# Side-chain changes in a nanobody designed against an archaeal Toprim domain

The target is a Toprim domain-containing protein from a Hadesarchaea archaeon, and the sequence used may cover only one domain of it. The binding site combines a glutamate-rich helical face with a tryptophan-bearing loop near the C-terminus. All structures and outcomes described here are computational predictions, and none comes from an assay.

Target sequence: MPKVREEGALGRRTIEGLDAELIEEAREALTEVEEYAAEGVPILVEGKKDREALERLSIRGTILELSRGGRMLNLLESLKYKRVLILTDFDTKGRELASFCCKHLVKLGVEPILEPYQKLRKLRKKFKEVESLVKLRTLLERIEWRGQKTTSWKGVQ

Starting nanobody (VHH): QVQLQESGGGLVQAGDSLRLSCTTSGSIFRPGAMGWFRQAPGEEREFGASISRLGRTEYADSVKGRFTISRDNAKNTVYLQMNSLKAEDTAVYYCAASRGFGGFAEGPPDYWGQGTQVTVSS

Predicted structure:
């Protein structure tokens, strides 16, 4: 079980050597990606490996690959969605590609969603690609925050 | 340790409005779905309203149109605006939160607050 450790004079917490606040923010971001996908918002990724990684994460929805040769602008211009989530790789090239897509989508009247990407990028020293998010989820699944619970309730009807 | 702290309960007259707040504290945990349940004396705790991380709402039929749930993600706070209150709304109101994005249809909330009393007199 990963341990939450407190380090330094400011009481900063870590989980397996990573900043615990950044890890929790990444969990938040993956939760948001899952919700956007469930709402029918398409996710733009760089290539096939990234799409397959999201499918392994059980993120179900429309996943569109940007690495279709020189036809990326045709893809962006053909989108019939009001919003798209951009999820390119987290390295420098991936950030530049995200910026390029964002600028073009705005010109086309399509809202680019970047907040989950920006949160996940903060861990780019360890998780550089969308493909590596499978490993991040495995870490996140081992972390449990304790709190008060009750054992009885009526659920949604 | 995750703590959900409700506030804003009290005694009001039928027809009045009341606003409940619930803040997540005591941890770096950032809630996914949040919501409100209520429990009248002698009854089981029942669903009132929920709001997803991205703002999708769901309401029990008994409160639909009168209650509005909203959230402020920067403050990890959820609100319940309760309008046109009735005696039947008298209950302890519990804040709830989950790790996941969905409402509470697929499973129980992960965390509960201690509750705040709302009493509606006629």
């Amino acid at each position: 079980m990963p341990k939450v450790r407190e380090e330094g004079a400011l009481g900063r917490r870590t989980i397996e050597g990573l900043d615990a606040e950044l890890i929790e923010e990444a969990r938040e971001a993956l939760t948001e990606v899952e919700e956007y996908a469930a709402e029918g918002v398409p996710i733009l990724v760089e290539g096939k490996k990234d799409r397959e990684a999201l499918e392994r994460l059980s993120i179900r929805g429309t996943i569109l690959e940007l690495s279709r040769g020189g036809r990326m602008l045709n893809l962006l211009e053909s989108l019939k969605y009001k919003r798209v989530l951009i999820l390119t790789d987290f390295d420098t090239k991936g950030r530049e590609l995200a910026s390029f897509c964002c600028k073009h989508l705005v010109k086309l009247g399509v809202e680019p969603i970047l907040e989950p990407y920006q949160k996940l990028r903060k861990l780019r020293k360890k998780f550089k690609e969308v493909e590596s998010l499978v490993k991040l989820r495995t870490l996140l699944e081992r972390i449990e925050w304790r709190g008060q619970k009750t054992t009885s309730w009526k659920g949604v009807q | 340790q995750v703590q959900l702290q409700e506030s804003g309960g009290g005694l009001v007259q039928a027809g009045d409005s009341l606003r409940l707040s619930c803040t997540t504290s005591g941890s770096i945990f950032r809630p996914g779905a949040m919501g409100w349940f209520r429990q009248a004396p002698g009854e089981e705790r029942e669903f009132g309203a929920s709001i997803s991380r991205l703002g999708r709402t769901e309401y029990a039929d008994s409160v639909k149109g009168r209650f509005t749930i909203s959230r402020d993600n920067a403050k990890n706070t959820v609100y319940l605006q309760m309008n046109s209150l009735k005696a039947e709304d008298t209950a302890v109101y519990y804040c709830a939160a989950s790790r996941g994005f969905g409402g509470f249809a697929e499973g129980p909330p992960d965390y509960w607050g201690q509750g705040t009393q709302v009493t509606v007199s006629s």

Residues are numbered sequentially along each chain, without an antibody numbering scheme. The binder's complementarity-determining regions (CDRs) meet the helical face, roughly Ala20 to Glu39, while its framework and the end of CDR3 lie along the target loop from Trp145 to Val156. Each mutant is built on and compared with the template, the best design up to that point, which is initially the starting nanobody.

## I28M

The binder's Ile28, in CDR1, rests against Ala20, Glu21, Glu24 and Trp145 of the target. In terms of binding the target, I28M presumably makes the binder far inferior to the template. No reliable pose emerges. Methionine is also hydrophobic, so the site may need the compact, branched shape of isoleucine.

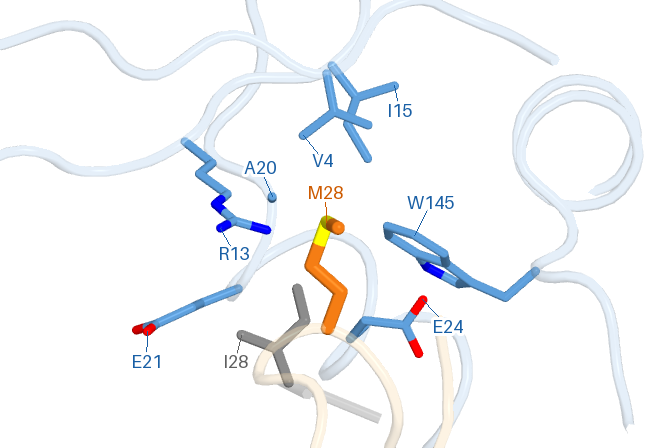
I28M near target Ala20, Glu21, Glu24 and Trp145, with the old side chain in gray, the new one in orange and target residues in blue. Here and below, any dashes link polar atoms that lie close in one sampled model; the text follows the consensus of the predictions, so the two can differ.

## I28N, A105L and P108M

This mutant replaces Ile28 together with two CDR3 residues: Ala105, which grazes target Val156, and Pro108, which lies against target Trp153. With these changes, the overall complex seems much more loosely bound in the model. The binder docks differently: Asn28 only brushes target Ala38, Leu105 skims Glu24, Arg27 and Gln148, and Met108 rests on Trp153. Losing the isoleucine may contribute, but the three effects cannot be separated.

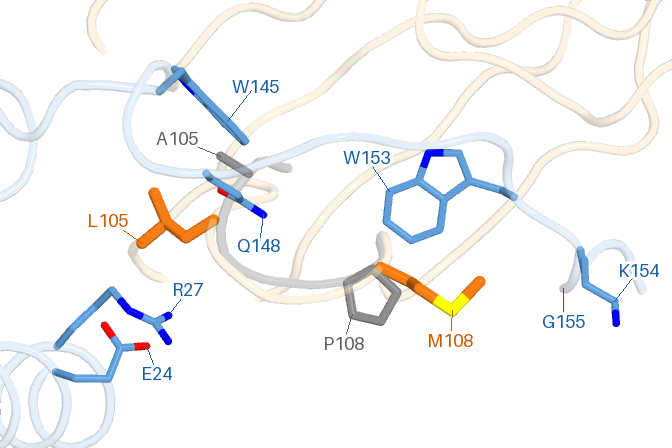
A105L and P108M, with the old binder laid onto the new pose, near target Glu24, Arg27, Gln148 and Trp153.

## F29R

Phe29 of CDR1 lies against the target's Arg27 and Trp145. The binder is altered by F29R, and its predicted grip on the target is thereby greatly loosened. The mutant has no dependable placement. Arginine probably forfeits the aromatic packing while bringing a positive charge close to Arg27.

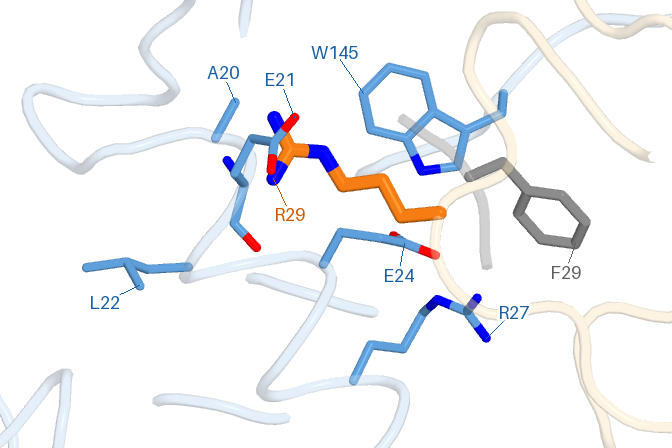
F29R, laid onto the earlier design's pose, near target Glu24, Arg27 and Trp145.

## R53N

Arg53 of CDR2 packs against target Glu28 and Glu32 and forms salt bridges with them. Its backbone hydrogen-bonds to Glu35, and its charge sits near that of target Lys119. R53N is predicted to make the binder far inferior to the template. The pose becomes uncertain, plausibly because a short, neutral amide cannot replace the ion pairs.

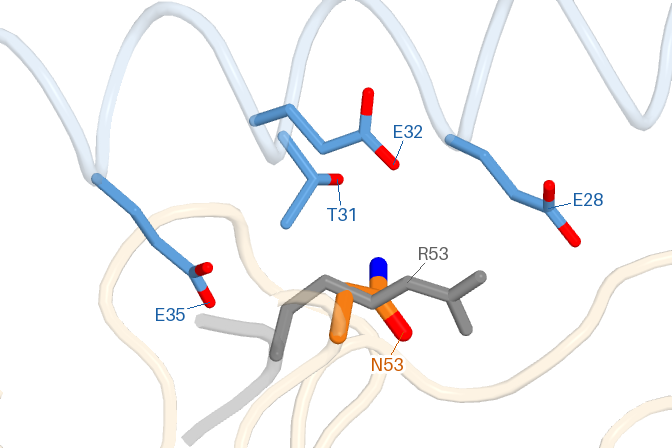
R53N near target Glu28, Thr31, Glu32 and Glu35.

## S27A, F29V and F101S

In CDR1, Ser27 grazes target Trp145, and Phe29 contacts Arg27 and Trp145. In CDR3, Phe101 covers target Glu34, Glu35 and Ala38. With all three changes, the modelled complex seems far more loosely bound, and no convincing pose is found. Removing two aromatic rings probably costs considerable packing, although no single change can be blamed.

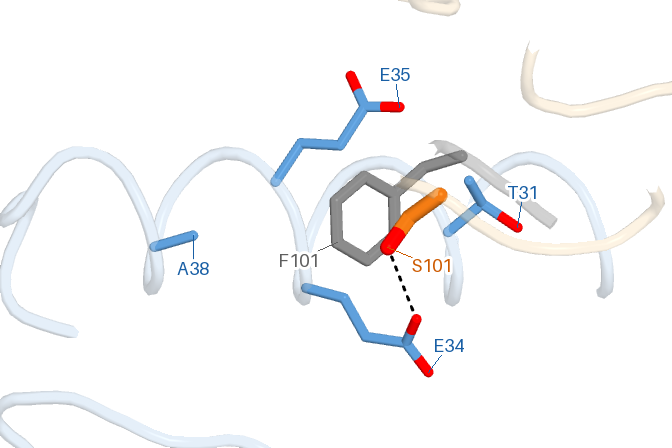
F101S near target Thr31, Glu34, Glu35 and Ala38.

## F29D

The binder is altered by F29D, which replaces the ring beside target Arg27 and Trp145 with a carboxylate. Its computed grip is thereby sharply weakened, and its position is left unresolved. Aspartate could in principle pair with Arg27, yet it fares poorly, as arginine does. This suggests that the position needs nonpolar bulk more than either charge.

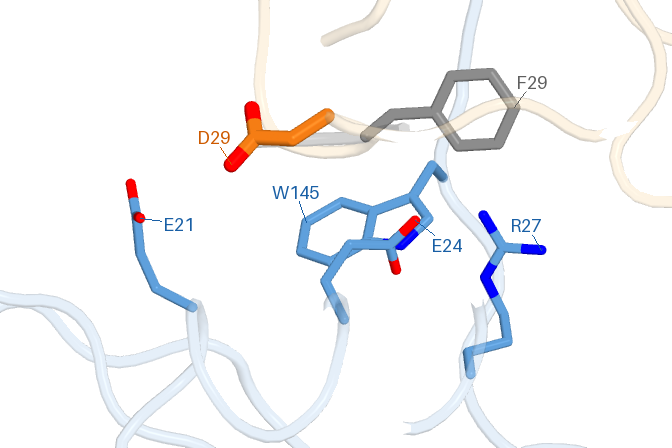
F29D, laid onto the earlier design's pose, near target Glu21, Glu24, Arg27 and Trp145.

## R53L

This change puts leucine in place of the arginine that pairs with target Glu28 and Glu32. For binding the target, R53L presumably leaves the binder well below the template. The model again settles on no trustworthy pose. With both a polar and a hydrophobic neutral residue faring badly, positive charge appears to be the important property.

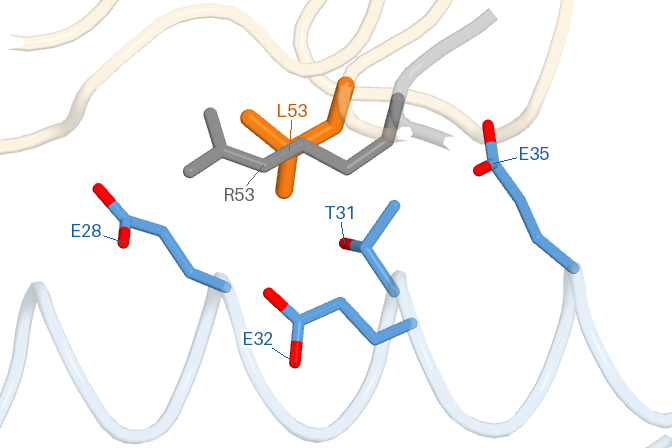
R53L near target Glu28, Thr31, Glu32 and Glu35.

## I28Q, F101R and F104Y

The binder's Ile28 contacts the patch around target Trp145, Phe101 covers Glu34, Glu35 and Ala38, and Phe104 of CDR3 lightly meets Val156. With these three replaced, the predicted complex seems much more loosely bound and has no well-defined arrangement. Arginine might be expected to suit the glutamates, but any benefit could be masked by the loss of hydrophobic packing at positions 28 and 101. The individual effects remain unknown.

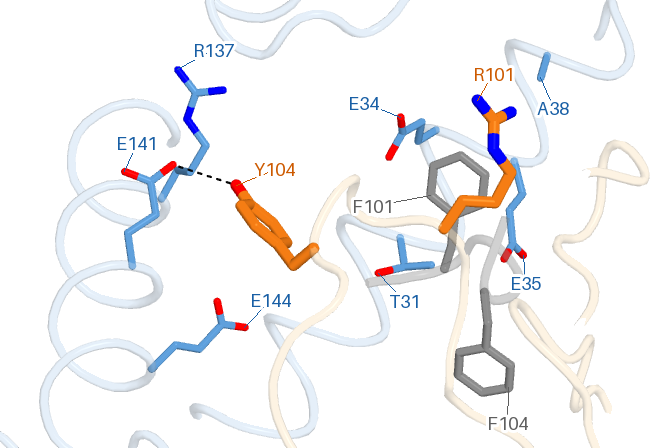
F101R and F104Y near target Glu34, Glu35, Ala38, Arg137, Glu141 and Glu144.

## F101Y

The binder is altered by F101Y, adding a hydroxyl to the ring that lies over target Glu34, Glu35 and Ala38. Its predicted grip is thereby tightened. Tyr101 keeps the contacts with Glu34 and Glu35 and trades Ala38 for Thr31, which the binder's Arg53 now also touches. Tyrosine probably preserves aromatic packing while better suiting a polar surface, although no new hydrogen bond is seen. This mutant becomes the template.

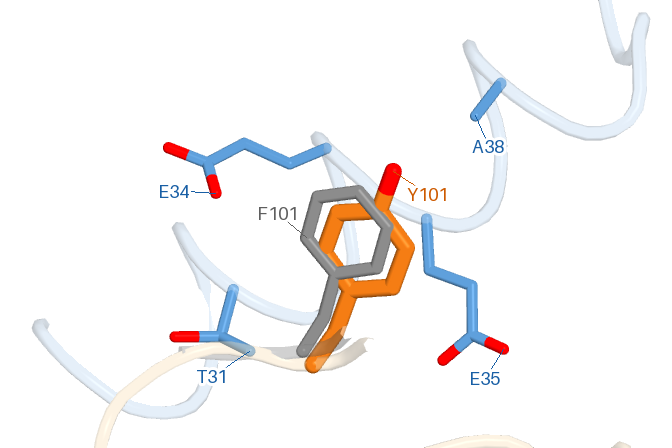
F101Y near target Thr31, Glu34, Glu35 and Ala38.

## R53K

In the new template, Arg53 contacts target Glu28, Thr31 and Glu32 and forms salt bridges with the glutamates. R53K is predicted to make the binder superior to the template. Lys53 retains the packing on Glu28 and Glu32, the salt bridge with Glu28 and the backbone hydrogen bond to Glu35. The Glu32 salt bridge and Thr31 contact disappear, and the binder's Arg30 now lies near target Lys119 in place of residue 53.

These contacts do not explain the gain, but the comparison with asparagine and leucine supports a need for positive charge. R53K joins F101Y in the template.

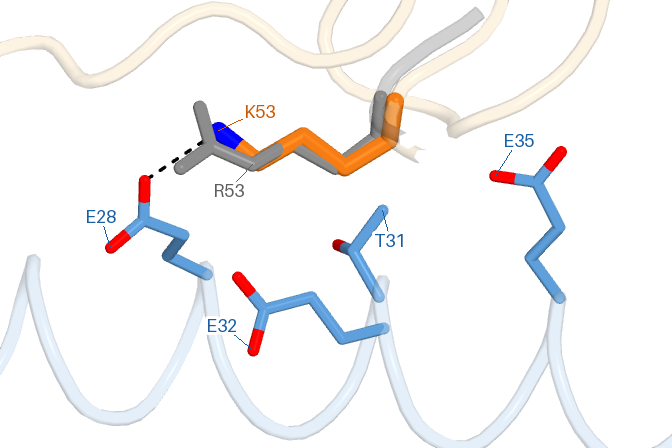
R53K near target Glu28, Thr31, Glu32 and Glu35.

## S27K

The binder's Ser27 makes only glancing contact with target Trp145. With S27K, the computed complex seems far more loosely bound. Lys27 finds no stable partner, and the pose shifts. The binder's Arg99 gains a salt bridge with target Glu144 and Tyr101 regains Ala38, but Tyr111 leaves target Arg146 and Gly147, and Gln114 loses its hydrogen bond to target Gln148. A long, charged side chain may disturb CDR1 and, indirectly, the fit along the target loop.

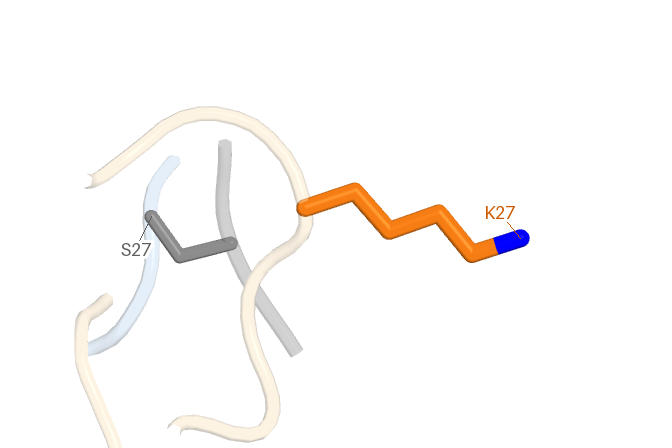
S27K, with the old binder laid onto the new pose and no target residue close enough to be drawn.

## L54Y

Leu54 of CDR2 rests on target Glu35 and Tyr36, with a backbone hydrogen bond to Glu35. The binder is altered by L54Y, and its modelled hold is thereby greatly loosened. No pose can be assigned with confidence. The larger, rigid ring may not fit where the backbone approaches the helix so closely.

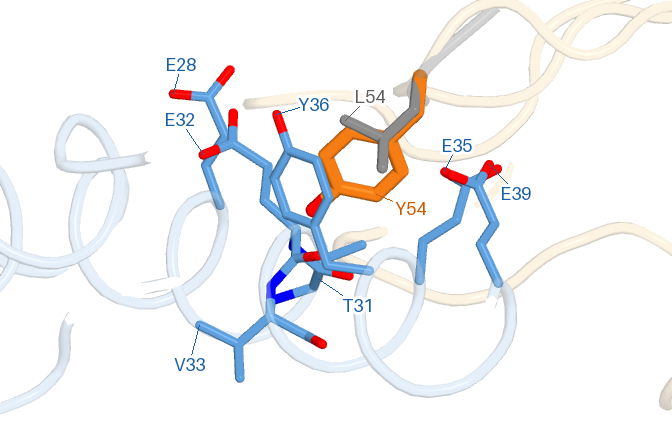
L54Y, laid onto the earlier design's pose, near target Glu32, Glu35, Tyr36 and Glu39.

## R30Y

Arg30 of CDR1 lies along target Glu24, Glu25 and Glu28, forming salt bridges with the latter two, while its backbone hydrogen-bonds to Glu24 and Arg27. R30Y presumably makes the binder far inferior to the template in binding. The docking becomes unreliable. Losing the salt bridges probably outweighs any relief from repulsion by target Lys119.

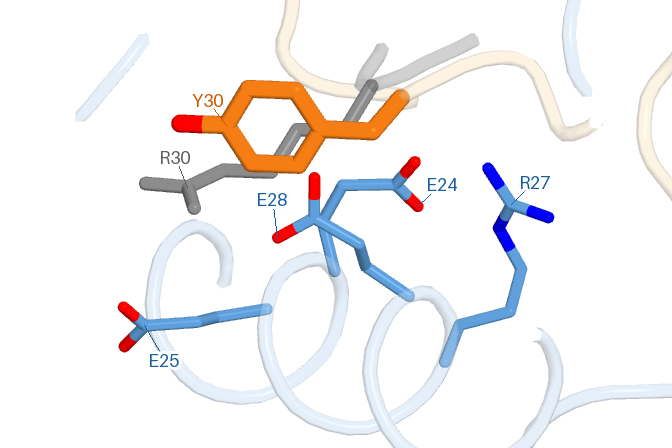
R30Y, laid onto the earlier design's pose, near target Glu24, Glu25, Arg27 and Glu28.

## L54D

Here aspartate replaces the leucine that contacts target Glu35 and Tyr36. With L54D, the predicted complex seems much more loosely bound and lacks a settled pose. The change removes nonpolar surface and probably introduces repulsion from nearby glutamates. Together with L54Y, it suggests a preference for a medium-sized aliphatic residue.

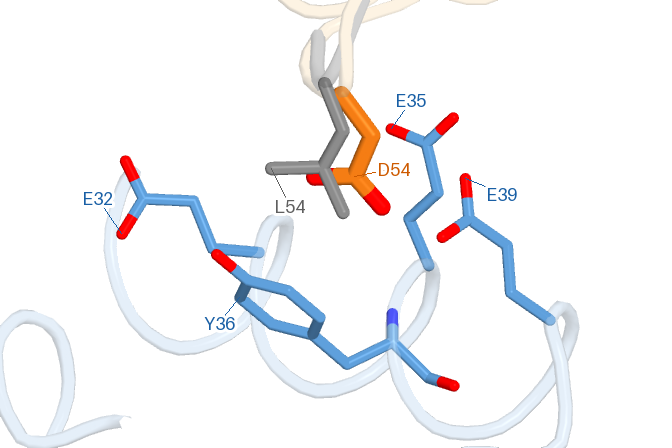
L54D, laid onto the earlier design's pose, near target Glu32, Glu35, Tyr36 and Glu39.

## G100Y

The binder is altered by G100Y at a CDR3 glycine that just reaches target Thr31. Its expected grip is thereby severely weakened, and no credible pose remains. There may be no room for a ring, or the loop may need a backbone conformation that glycine adopts most easily.

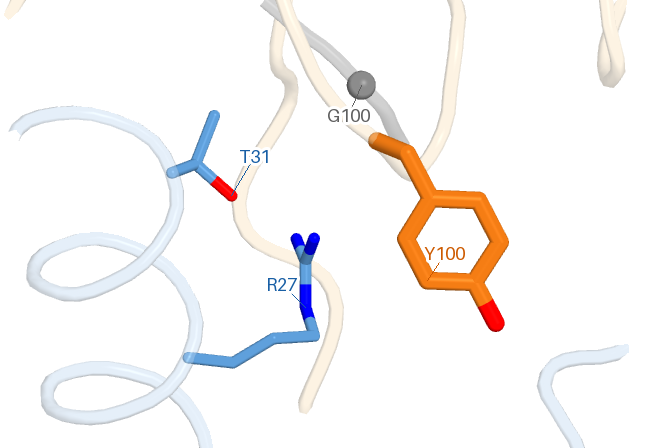
G100Y, laid onto the earlier design's pose, near target Arg27 and Thr31.

## S52R

Ser52 of CDR2 hydrogen-bonds to target Glu35. S52R is predicted to leave the binder far inferior to the template, with its placement uncertain. Although the charge is complementary, arginine is probably too long to replace a short-range hydrogen bond at a glutamate already surrounded by binder residues.

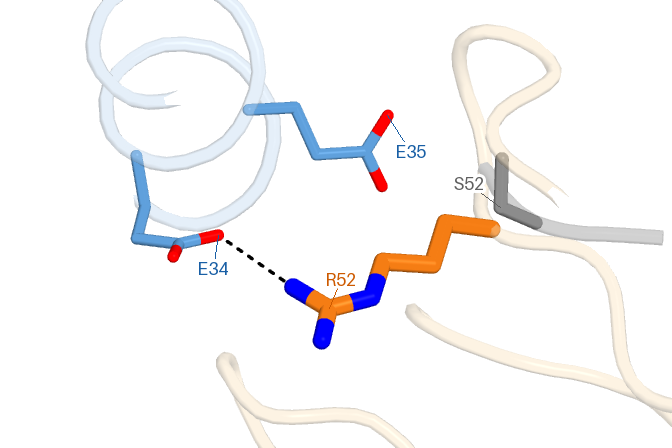
S52R near target Glu34 and Glu35.

## E58N, P108Q and D110E

Glu58 of CDR2 has no lasting target contact. In CDR3, Pro108 lies against target Trp153, and Asp110 grazes Lys149. With these changes, the modelled complex seems more tightly bound. None of the new residues touches the target consistently, so direct contacts do not account for the gain. Removing a negative charge near an acidic target or altering the shape of CDR3 could help, but no change is tested alone. All three enter the template.

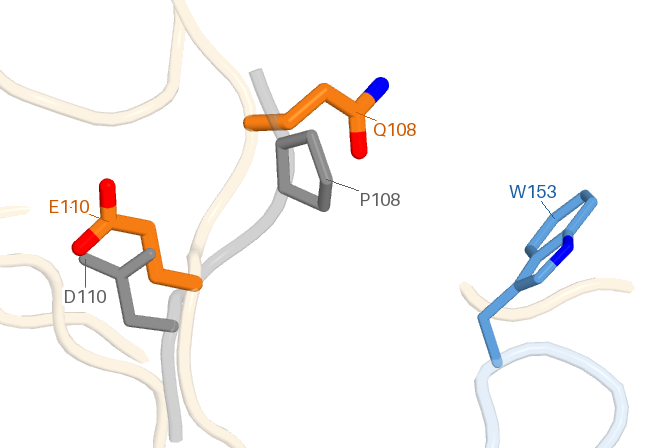
P108Q and D110E near target Trp153.

## I28K

This mutant places lysine where the binder's Ile28 meets target Ala20, Glu21, Glu24 and Trp145. The binder's predicted grip is thereby greatly loosened. It adopts another pose, with Lys28 against target Glu39. Despite the neighbouring glutamates, the original patch appears to favor branched hydrophobic packing, consistent with the other replacements of Ile28. The template is unchanged.

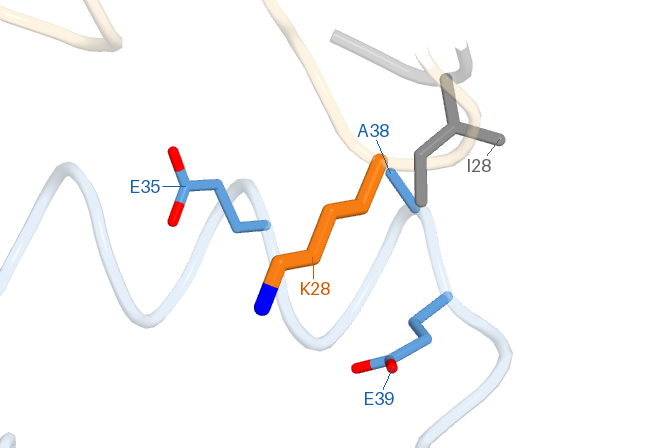
I28K, with the old binder laid onto the new pose, near target Glu35, Ala38 and Glu39.

## The design with R53K, E58N, F101Y, P108Q and D110E

The best design carries these five changes. It is predicted to bind far better than the starting nanobody, and its interface is modelled with confidence.

Final nanobody: QVQLQESGGGLVQAGDSLRLSCTTSGSIFRPGAMGWFRQAPGEEREFGASISKLGRTNYADSVKGRFTISRDNAKNTVYLQMNSLKAEDTAVYYCAASRGYGGFAEGQPEYWGQGTQVTVSS

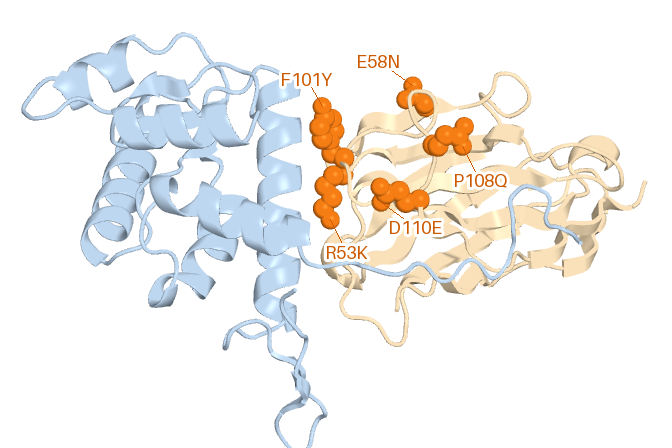
The whole final complex, with the target in pale blue, the binder in pale orange and side chains that differ from the start as orange spheres.

## What the target wants from a binder

The predictions favor positive charge at specific places along the acidic helix: Arg30 facing target Glu25 and Glu28, and Lys53, in preference to arginine, facing Glu28 and Glu32. They also favor closely fitted nonpolar or aromatic side chains, with Ile28 between the helix and target Trp145, Leu54 on Glu35 and Tyr36, and Tyr101 on Glu34 and Glu35. Phe29 seems worth keeping, although it is not among the final design's contacts. Small residues appear to suit positions 27, 52 and 100, with Ser52 hydrogen-bonding to target Glu35.

Other final contacts are not tested by substitution. The binder's Arg99 meets target Arg27 and Thr31, while Val2, Tyr111 and Arg45 hold the target loop at Arg146, Gly147 and Trp153. Pro108's contact with Trp153 appears dispensable, at least alongside E58N and D110E.

The predictions argue against neutralizing binder positions 30 or 53, putting charge at 28, 29 or 54, and adding bulk at 27, 52, 54 or 100. Even on this acidic surface, added positive charge is disfavored where it displaces a small or well-packed side chain.